# Editing a minibinder against a bacterial DUF4258 protein

The surface that our binder covered was centred on a beta strand rich in isoleucine, with a helix to one side and loops carrying aromatic and charged side chains around it. It belonged to a bacterial DUF4258 domain-containing protein, and the binder was a minibinder of 91 residues.

The target sequence was: MFQRRISMEDIRRVLETGEVIEEYPDDTPYPSRLILGWNGTKPLHVVIADNNEDKETIIITAYEPNQNEWESGFKRRKLE

The starting binder was: QETVDTMQDTIEINGKKYLVVVNRWPFMPPGVVSVEVKDSRGKIIIAAILDKNKNLGAAGFPPSKDMFPKLSDSEKEKLKELALQALKEFQ

Predicted structure:
Amino acid sequence: MFQRRISMEDIRRVLETGEVIEEYPDDTPYPSRLILGWNGTKPLHVVIADNNEDKETIIITAYEPNQNEWESGFKRRKLE
Amino acid sequence: QETVDTMQDTIEINGKKYLVVVNRWPFMPPGVVSVEVKDSRGKIIIAAILDKNKNLGAAGFPPSKDMFPKLSDSEKEKLKELALQALKEFQ
Repeated sequence: MFQRRISMEDIRRVLETGEVIEEYPDDTPYPSRLILGWNGTKPLHVVIADNNEDKETIIITAYEPNQNEWESGFKRRKLE
Repeated sequence: QETVDTMQDTIEINGKKYLVVVNRWPFMPPGVVSVEVKDSRGKIIIAAILDKNKNLGAAGFPPSKDMFPKLSDSEKEKLKELALQALKEFQ
């Protein structure tokens, strides 16, 4: 049965070819970034942390952004 | 081949229940897990990491940036406890 979920292949593609749309350099324990990518017409957001000391990339979360919170194109948050 | 280990539980914040999802994604270094807190609609309100030193820190994207500092010490300890439990079970 097909389910609408984010595959690891989707996440890898986002990390390799996606666009960084927000950065959080002061995050602890590591700085993090929000990356936008696409599976066809489906937008995907992946948040990663960078452990620069050990050269490790850490996936924090991945989700399909909500139109209630994001403008068209899913790069800009709607005003609250 | 590439699977995510996941543990789910709940946390009570200010009298409301939220879903806690602890994940070990492929590519993550040993001893590290991610923690998501979701409201009843599935919206992520906190995203955090338990690091190798057993310290819990939250991502700064706006929902998490606003919510994580408002958690009580006991609420933060509960999240850390769940993350540590999941890390054990993922072994």

Nobody measured binding here; every structure and outcome came from computational prediction. Each variant was built on the best design so far, the incumbent, and compared with it. As we go, I will label the target's residues as such; all others are the binder's.

## 1. Ser34 and Glu36

We began in the binder's third strand, with tyrosine in place of Ser34 and glutamine in place of Glu36. The serine had rested on target Ile60 and hydrogen-bonded to its backbone, while the glutamate had hydrogen-bonded to target Thr61.

In this variant, predicted binding was far weaker than in the incumbent. No reliable bound arrangement emerged. The tyrosine ring may have been too large for the site, though the edits were not separated.

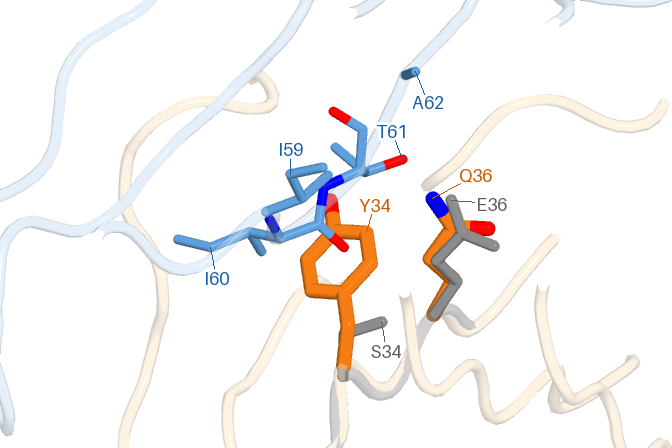
Tyrosine in place of Ser34 and glutamine in place of Glu36, laid onto the earlier pose by target Ile60 and Thr61, with old side chains gray, new ones orange and target residues blue. The close-ups each come from a single predicted structure, whose polar contacts are dashed; some don't hold up in repeat predictions, and the text doesn't count them.

## 2. Lys43 and Ile44

Next came tyrosine in place of both Lys43 and Ile44, in a loop. The lysine had formed a salt bridge with target Glu69, and the isoleucine had lain against target Thr61 and Tyr63.

With these edits, the modelled complex seemed more loosely bound. Tyr44 kept those neighbours and added a hydrogen bond to target Tyr63, while Tyr43 met target Asn66. Losing the salt bridge perhaps outweighed the gains.

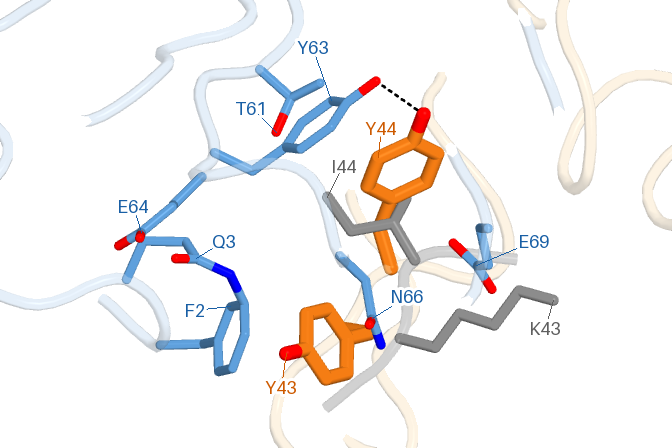
Tyrosine in place of Lys43 and Ile44, near target Thr61, Tyr63, Asn66 and Glu69.

## 3. Gly60

Here we had arginine in place of Gly60, a loop residue whose backbone had hydrogen-bonded to target Asp27.

The incumbent was roughly matched as a predicted binder, and it stayed. Arginine preserved the backbone bond, added a salt bridge to the same aspartate and reached target Tyr24. These additions did not explain the flat result.

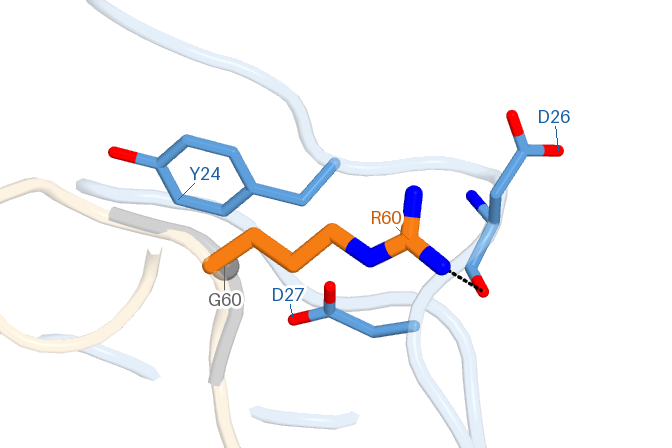
Arginine in place of Gly60, beside target Tyr24 and Asp27.

## 4. Glu36 and Ala58

This variant had leucine in place of Glu36, the hydrogen-bonding partner of target Thr61, and histidine in place of Ala58, a strand residue that had only grazed target Asp27 and Thr28.

All told, it was predicted to bind about as well, and was set aside. Leucine touched target Thr61 without the hydrogen bond, His58 bonded backbone to backbone with target Thr28, and Ile44 left target Tyr63. Gains and losses may have cancelled.

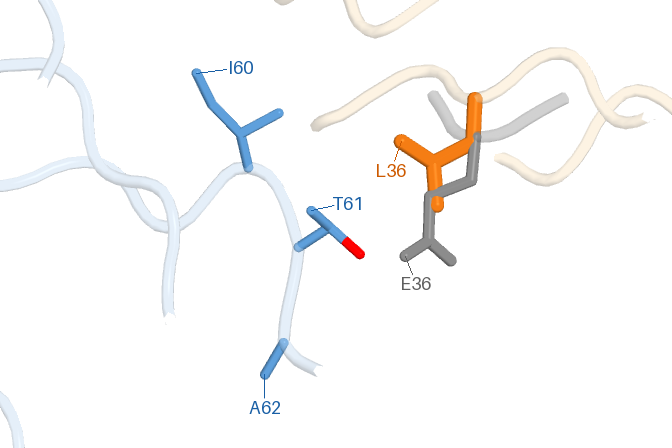
Leucine in place of Glu36, by target Ile60, Thr61 and Ala62.

## 5. Ile49 and Lys52

Then came leucine in place of Ile49 and arginine in place of Lys52. The isoleucine, in the fourth strand, had pressed against target Ile58 and Ile60; the lysine, in a loop, had paired with target Asp54 and Glu56.

Here the computed association was stronger than in the incumbent, so both edits were carried forward. Leucine exchanged target Ile60 for target Pro29 and Tyr30, and arginine kept the salt bridges. Met28 gained target Ile58, while Phe27 and Ile44 lost contacts. Leucine's branching, farther from the backbone, may have suited this hydrophobic patch, but neither edit was tested alone.

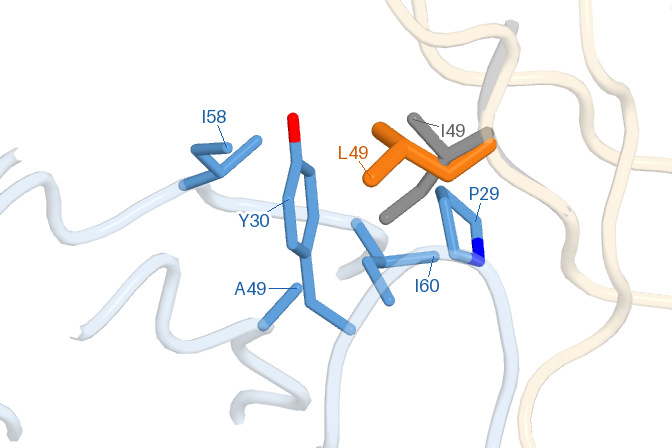
Leucine in place of Ile49, among target Pro29, Tyr30, Ile58 and Ile60.

## 6. Val4

Near the binder's amino terminus we had threonine in place of Val4, which had leaned on target Met8 in the helix.

With threonine, the modelled complex seemed about as tightly bound, and valine stayed. The new residue made no lasting contact; Trp25 also left target Met8, and Met28 left target Ile58. Those contacts apparently contributed little.

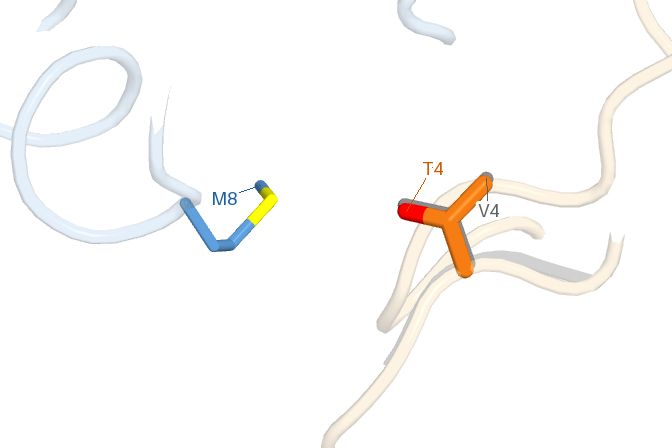
Threonine in place of Val4, near target Met8.

## 7. Phe27 and Pro29

One loop received glycine in place of Phe27 and glutamate in place of Pro29. The phenylalanine by now only brushed target Arg12, and the proline sat against target Glu56 and Ile58.

The incumbent remained the better predicted binder. Glycine found no steady partner, Glu29 lay close to the acidic target residues Asp54 and Glu56, and Arg52 lost its bridge to the latter. Charge repulsion was a plausible cause, as was a floppier loop.

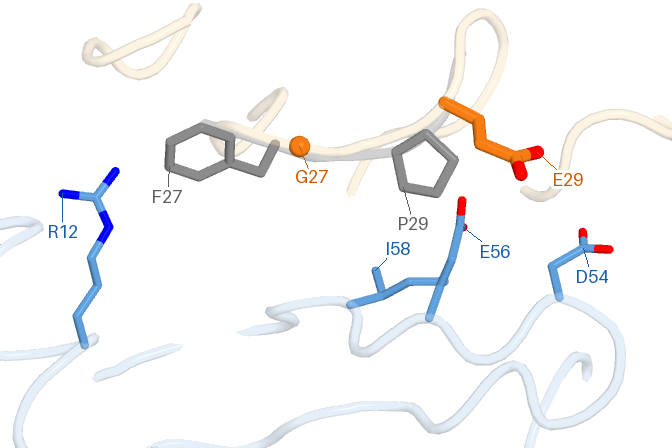
Glycine in place of Phe27 and glutamate in place of Pro29, near target Arg12, Asp54, Glu56 and Ile58.

## 8. Phe27 and Arg52

Next we had aspartate in place of Phe27, at the fringe of target Arg12, and lysine in place of Arg52, which had bridged to target Asp54 and Glu56.

Overall, this variant was predicted to bind more strongly, and it became the incumbent. Lysine restored the starting residue and held the same bridges, aspartate only skimmed target Arg12, and Ile44 regained target Thr61. An acid near arginine may have helped, but the contacts did not settle which edit mattered.

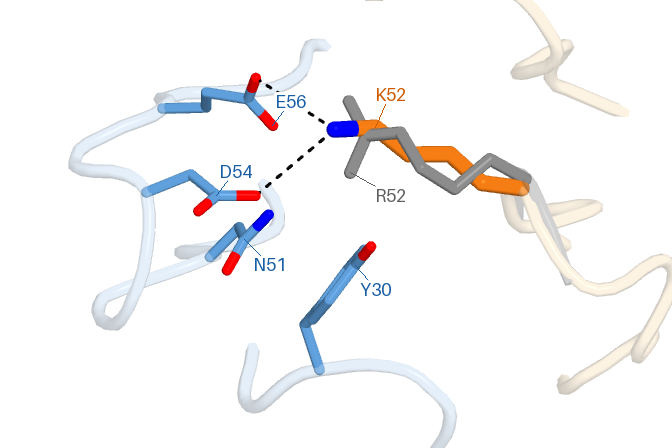
Lysine in place of Arg52, by target Asp54 and Glu56.

## 9. Glu36

We returned to the third strand with phenylalanine in place of Glu36, which had touched and hydrogen-bonded to target Thr61.

In the phenylalanine variant, predicted binding was far weaker. The ring hardly met the threonine. Since the variant with leucine had tolerated losing the hydrogen bond, the ring's bulk and rigidity seemed the likelier problem.

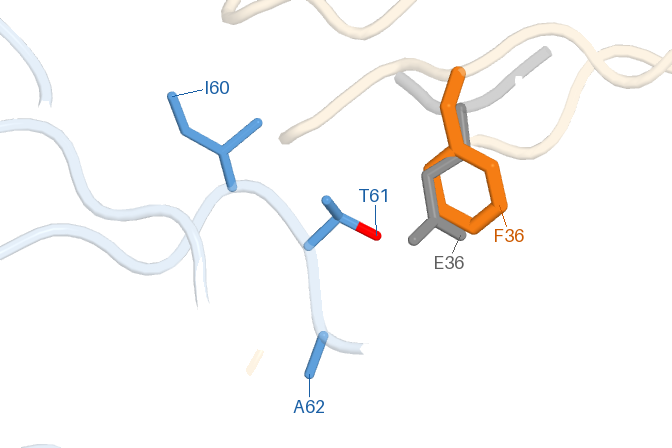
Phenylalanine in place of Glu36, by target Ile60, Thr61 and Ala62.

## 10. Leu49

Now came alanine in place of Leu49, which had nestled against target Pro29, Tyr30 and Ile58.

With alanine, the computed complex seemed looser. The methyl group scarcely reached target Ile58 and Ile60. Elsewhere, Ser34 lost its hydrogen bond, and Met28 and Lys43 lost packing contacts. Leucine had probably both filled a hollow and steadied the surrounding interface.

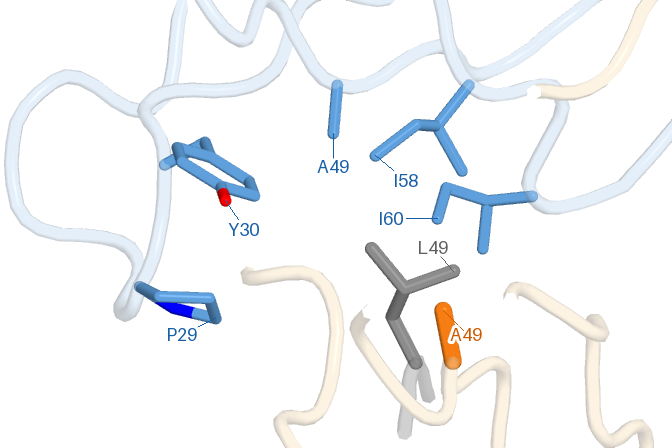
Alanine in place of Leu49, among target Pro29, Tyr30, Ile58 and Ile60.

## 11. Met28

This variant had asparagine in place of Met28, a loop residue that had lain on target Ile58.

The incumbent was outperformed as a predicted binder, and asparagine was carried forward. It touched target Ile58 and Ile59 and hydrogen-bonded to the backbone of the latter. Binder Asp27 gained target Met8, while Ile44 lost target Thr61. A strand's exposed backbone offers polar partners even amid hydrophobic side chains, and the short amide probably exploited that.

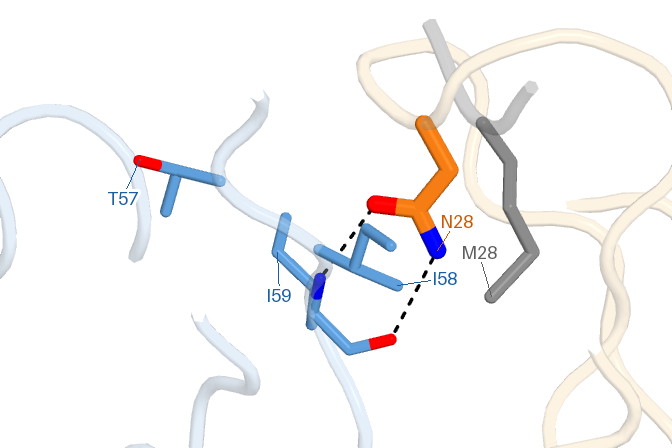
Asparagine in place of Met28, along target Thr57, Ile58 and Ile59.

## 12. Trp25

In the same loop we had phenylalanine in place of Trp25, which had covered target Met8, Ile11 and Ile59.

On balance, the variant was expected to bind much the same, so tryptophan stayed. Phenylalanine lost the methionine but kept the isoleucines, suggesting that a smaller aromatic ring was enough.

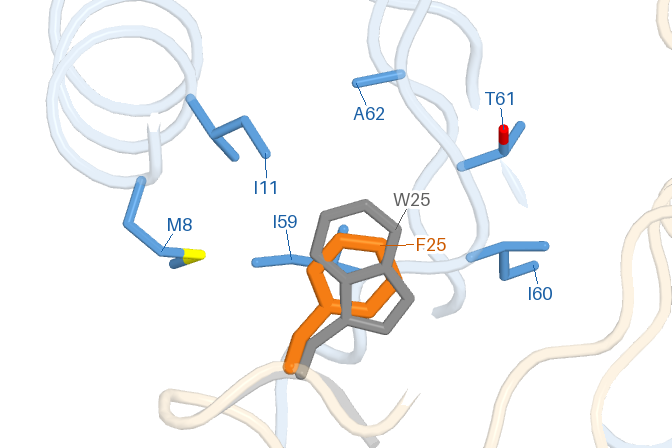
Phenylalanine in place of Trp25, near target Met8, Ile11 and Ile59.

## 13. Glu36 and Ala59

Then came valine in place of Glu36, opposite target Thr61, and isoleucine in place of Ala59, a loop residue in faint contact with target Asp27, Ser32, Val47 and Ile60.

Predicted binding was about as strong as in the incumbent, which remained. Valine touched target Thr61, isoleucine met target Ile60, and Trp25 gained contacts with both. However, Leu49 left target Pro29 and Asp51 left target Tyr30, so the binder seemed to trade one patch for another.

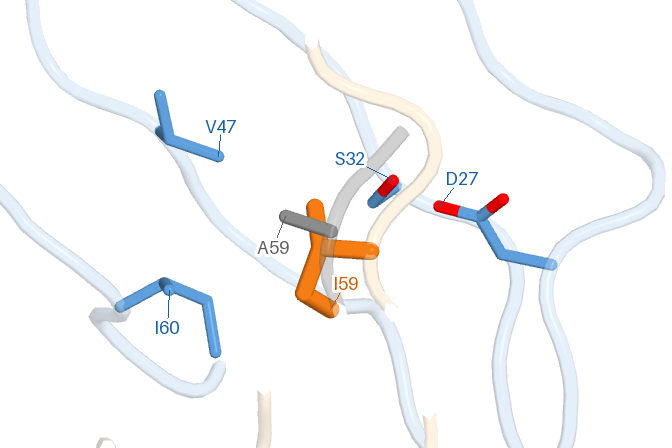
Isoleucine in place of Ala59, among target Asp27, Ser32, Val47 and Ile60.

## 14. Ser34 and Lys43

Here we had methionine in place of Ser34, which had bonded to the backbone of target Ile60, and arginine in place of Lys43, the partner of target Glu69.

With this pair, the modelled complex seemed far more loosely bound. Arginine preserved the salt bridge. Methionine spread across target Ile58, Ile59 and Ile60 but lacked the hydrogen bond. As with tyrosine earlier, suspicion fell on enlarging position 34, although neither edit there came alone.

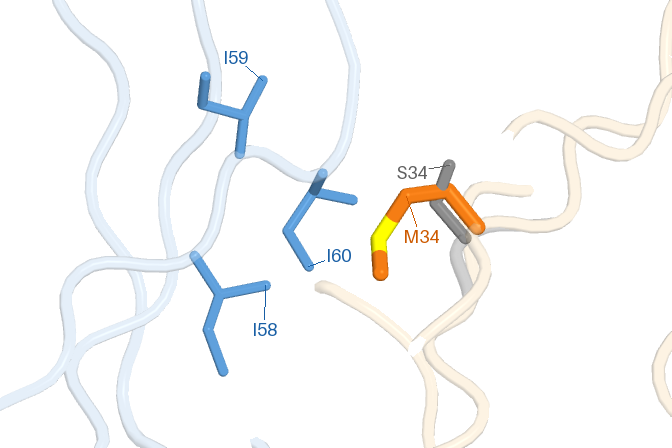
Methionine in place of Ser34, against target Ile58, Ile59 and Ile60.

## 15. Ala59

Next was lysine in place of Ala59, which had only lightly touched target Ile60 and its surroundings.

The prediction had this variant roughly matching the incumbent, and alanine stayed. Lysine lay along target Ile60 and hydrogen-bonded to the backbone of target Thr28 and Tyr30. Other residues gained contacts, but Asp51 again left target Tyr30. The site apparently had room for larger side chains without rewarding them.

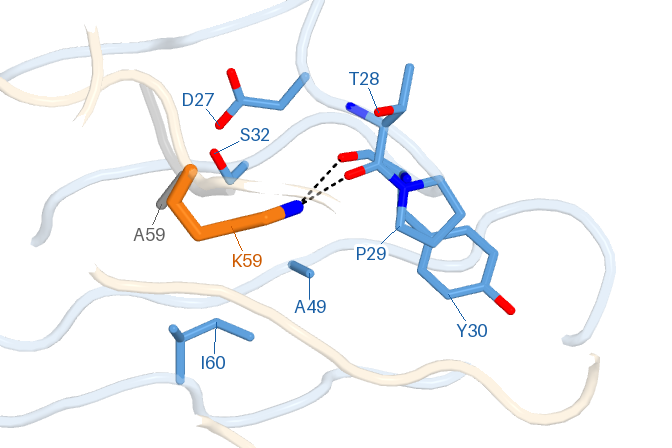
Lysine in place of Ala59, near target Thr28, Tyr30 and Ile60.

## 16. Glu36 and Phe61

This variant combined arginine in place of Glu36, hydrogen-bonded to target Thr61, with alanine in place of Phe61, a loop residue resting on target Tyr24.

All told, it was predicted to bind more weakly. Both new residues still touched those partners, though arginine made no hydrogen bond. Its size and reversed charge, or the smaller surface of alanine, could have been responsible.

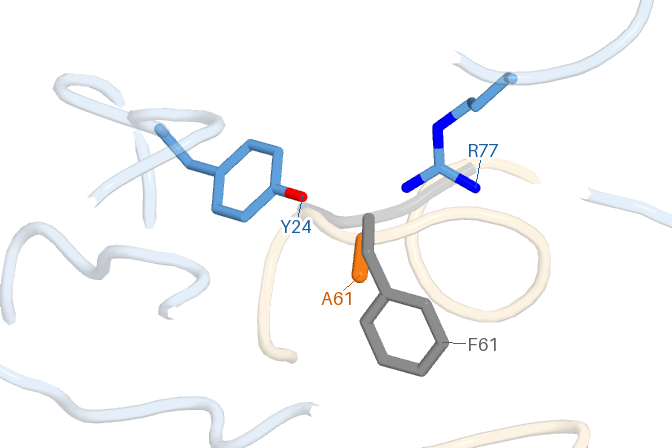
Alanine in place of Phe61, near target Tyr24 and Arg77.

## 17. Leu49 and Lys52

We then had alanine in place of Leu49, beside target Pro29, Tyr30 and Ile58, with asparagine in place of Lys52, which had paired with target Asp54 and Glu56.

In this variant, the computed association was weaker. Alanine again fell short of its neighbours, asparagine made no salt bridges, and Asp51 left target Pro29, although Phe61 gained target Tyr63. Alanine alone had already been unfavorable, so the cost of losing the lysine remained uncertain.

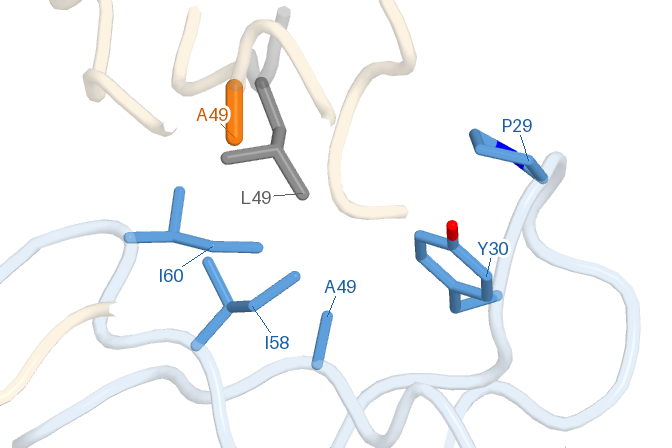
Alanine in place of Leu49, by target Pro29, Tyr30, Ile58 and Ile60.

## 18. Asn28 and Pro29

Here came glutamine in place of Asn28 and asparagine in place of Pro29. Asn28 had touched target Ile58 and Ile59, bonding to the latter's backbone, and the proline had sat on target Glu56 and Ile58.

With these edits, the modelled complex seemed less tightly bound. Glutamine kept the hydrogen bond but lost its packing against target Ile59, and Asn29 made a backbone hydrogen bond with target Glu56. Despite gains elsewhere, Lys52 lost its bridge to that glutamate and binder Asp27 left target Met8. Proline may have held the loop in shape, though it was never replaced alone.

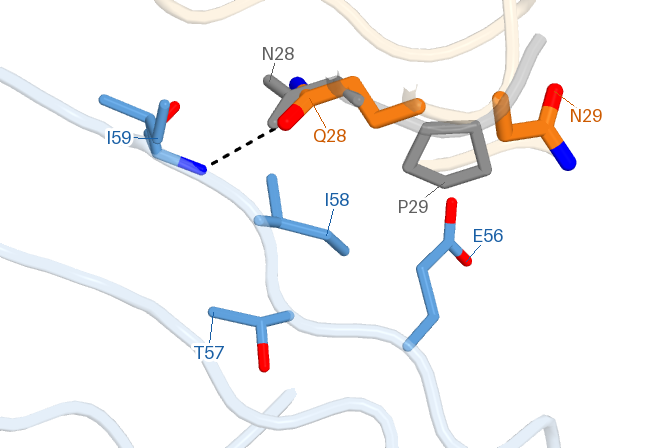
Glutamine in place of Asn28 and asparagine in place of Pro29, along target Glu56, Ile58 and Ile59.

## What the predictions favored

The best design was variant 11: QETVDTMQDTIEINGKKYLVVVNRWPDNPPGVVSVEVKDSRGKIIIAALLDKNKNLGAAGFPPSKDMFPKLSDSEKEKLKELALQALKEFQ

It differed from the start by aspartate in place of Phe27, asparagine in place of Met28 and leucine in place of Ile49. Its predicted binding was far better than the start's, and its interface was modelled with confidence. In that final model, binder Asp27 joined Glu2 in forming a salt bridge with target Arg12.

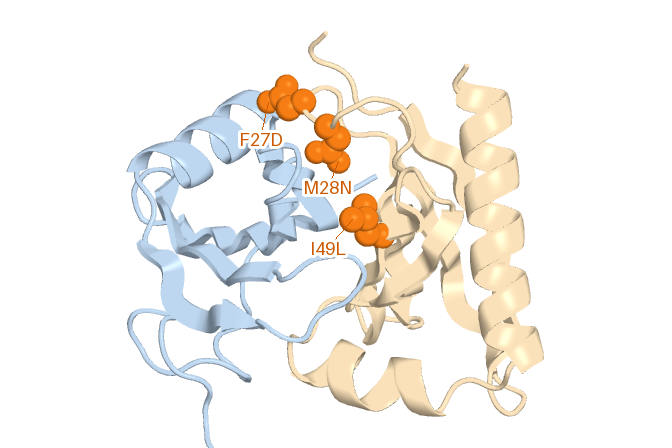
The whole final complex, with the target pale blue, the binder pale orange and the side chains that differ from the start as orange spheres.

So what did this target want? Along its strand from Ile58 to Thr61, the predictions favored short polar side chains that reached the backbone: asparagine at binder position 28 and serine at 34. Around these, they favored leucine at 49 against target Pro29, Tyr30 and Ile58, and proline at 29. Either tryptophan or phenylalanine served at 25, and position 36 accepted glutamate or, in paired edits, leucine or valine.

At the rim, the favored design matched charges, with lysine at 52 facing target Asp54 and Glu56, lysine at 43 facing target Glu69, and acids facing target Arg12. Extra contacts from positions 59 and 60 brought no predicted gain.

The clearest things to avoid were phenylalanine at 36 and alanine at 49. Paired edits also argued against bulk at 34, an acid at 29, and giving up the charge at 43 or the ring at 61.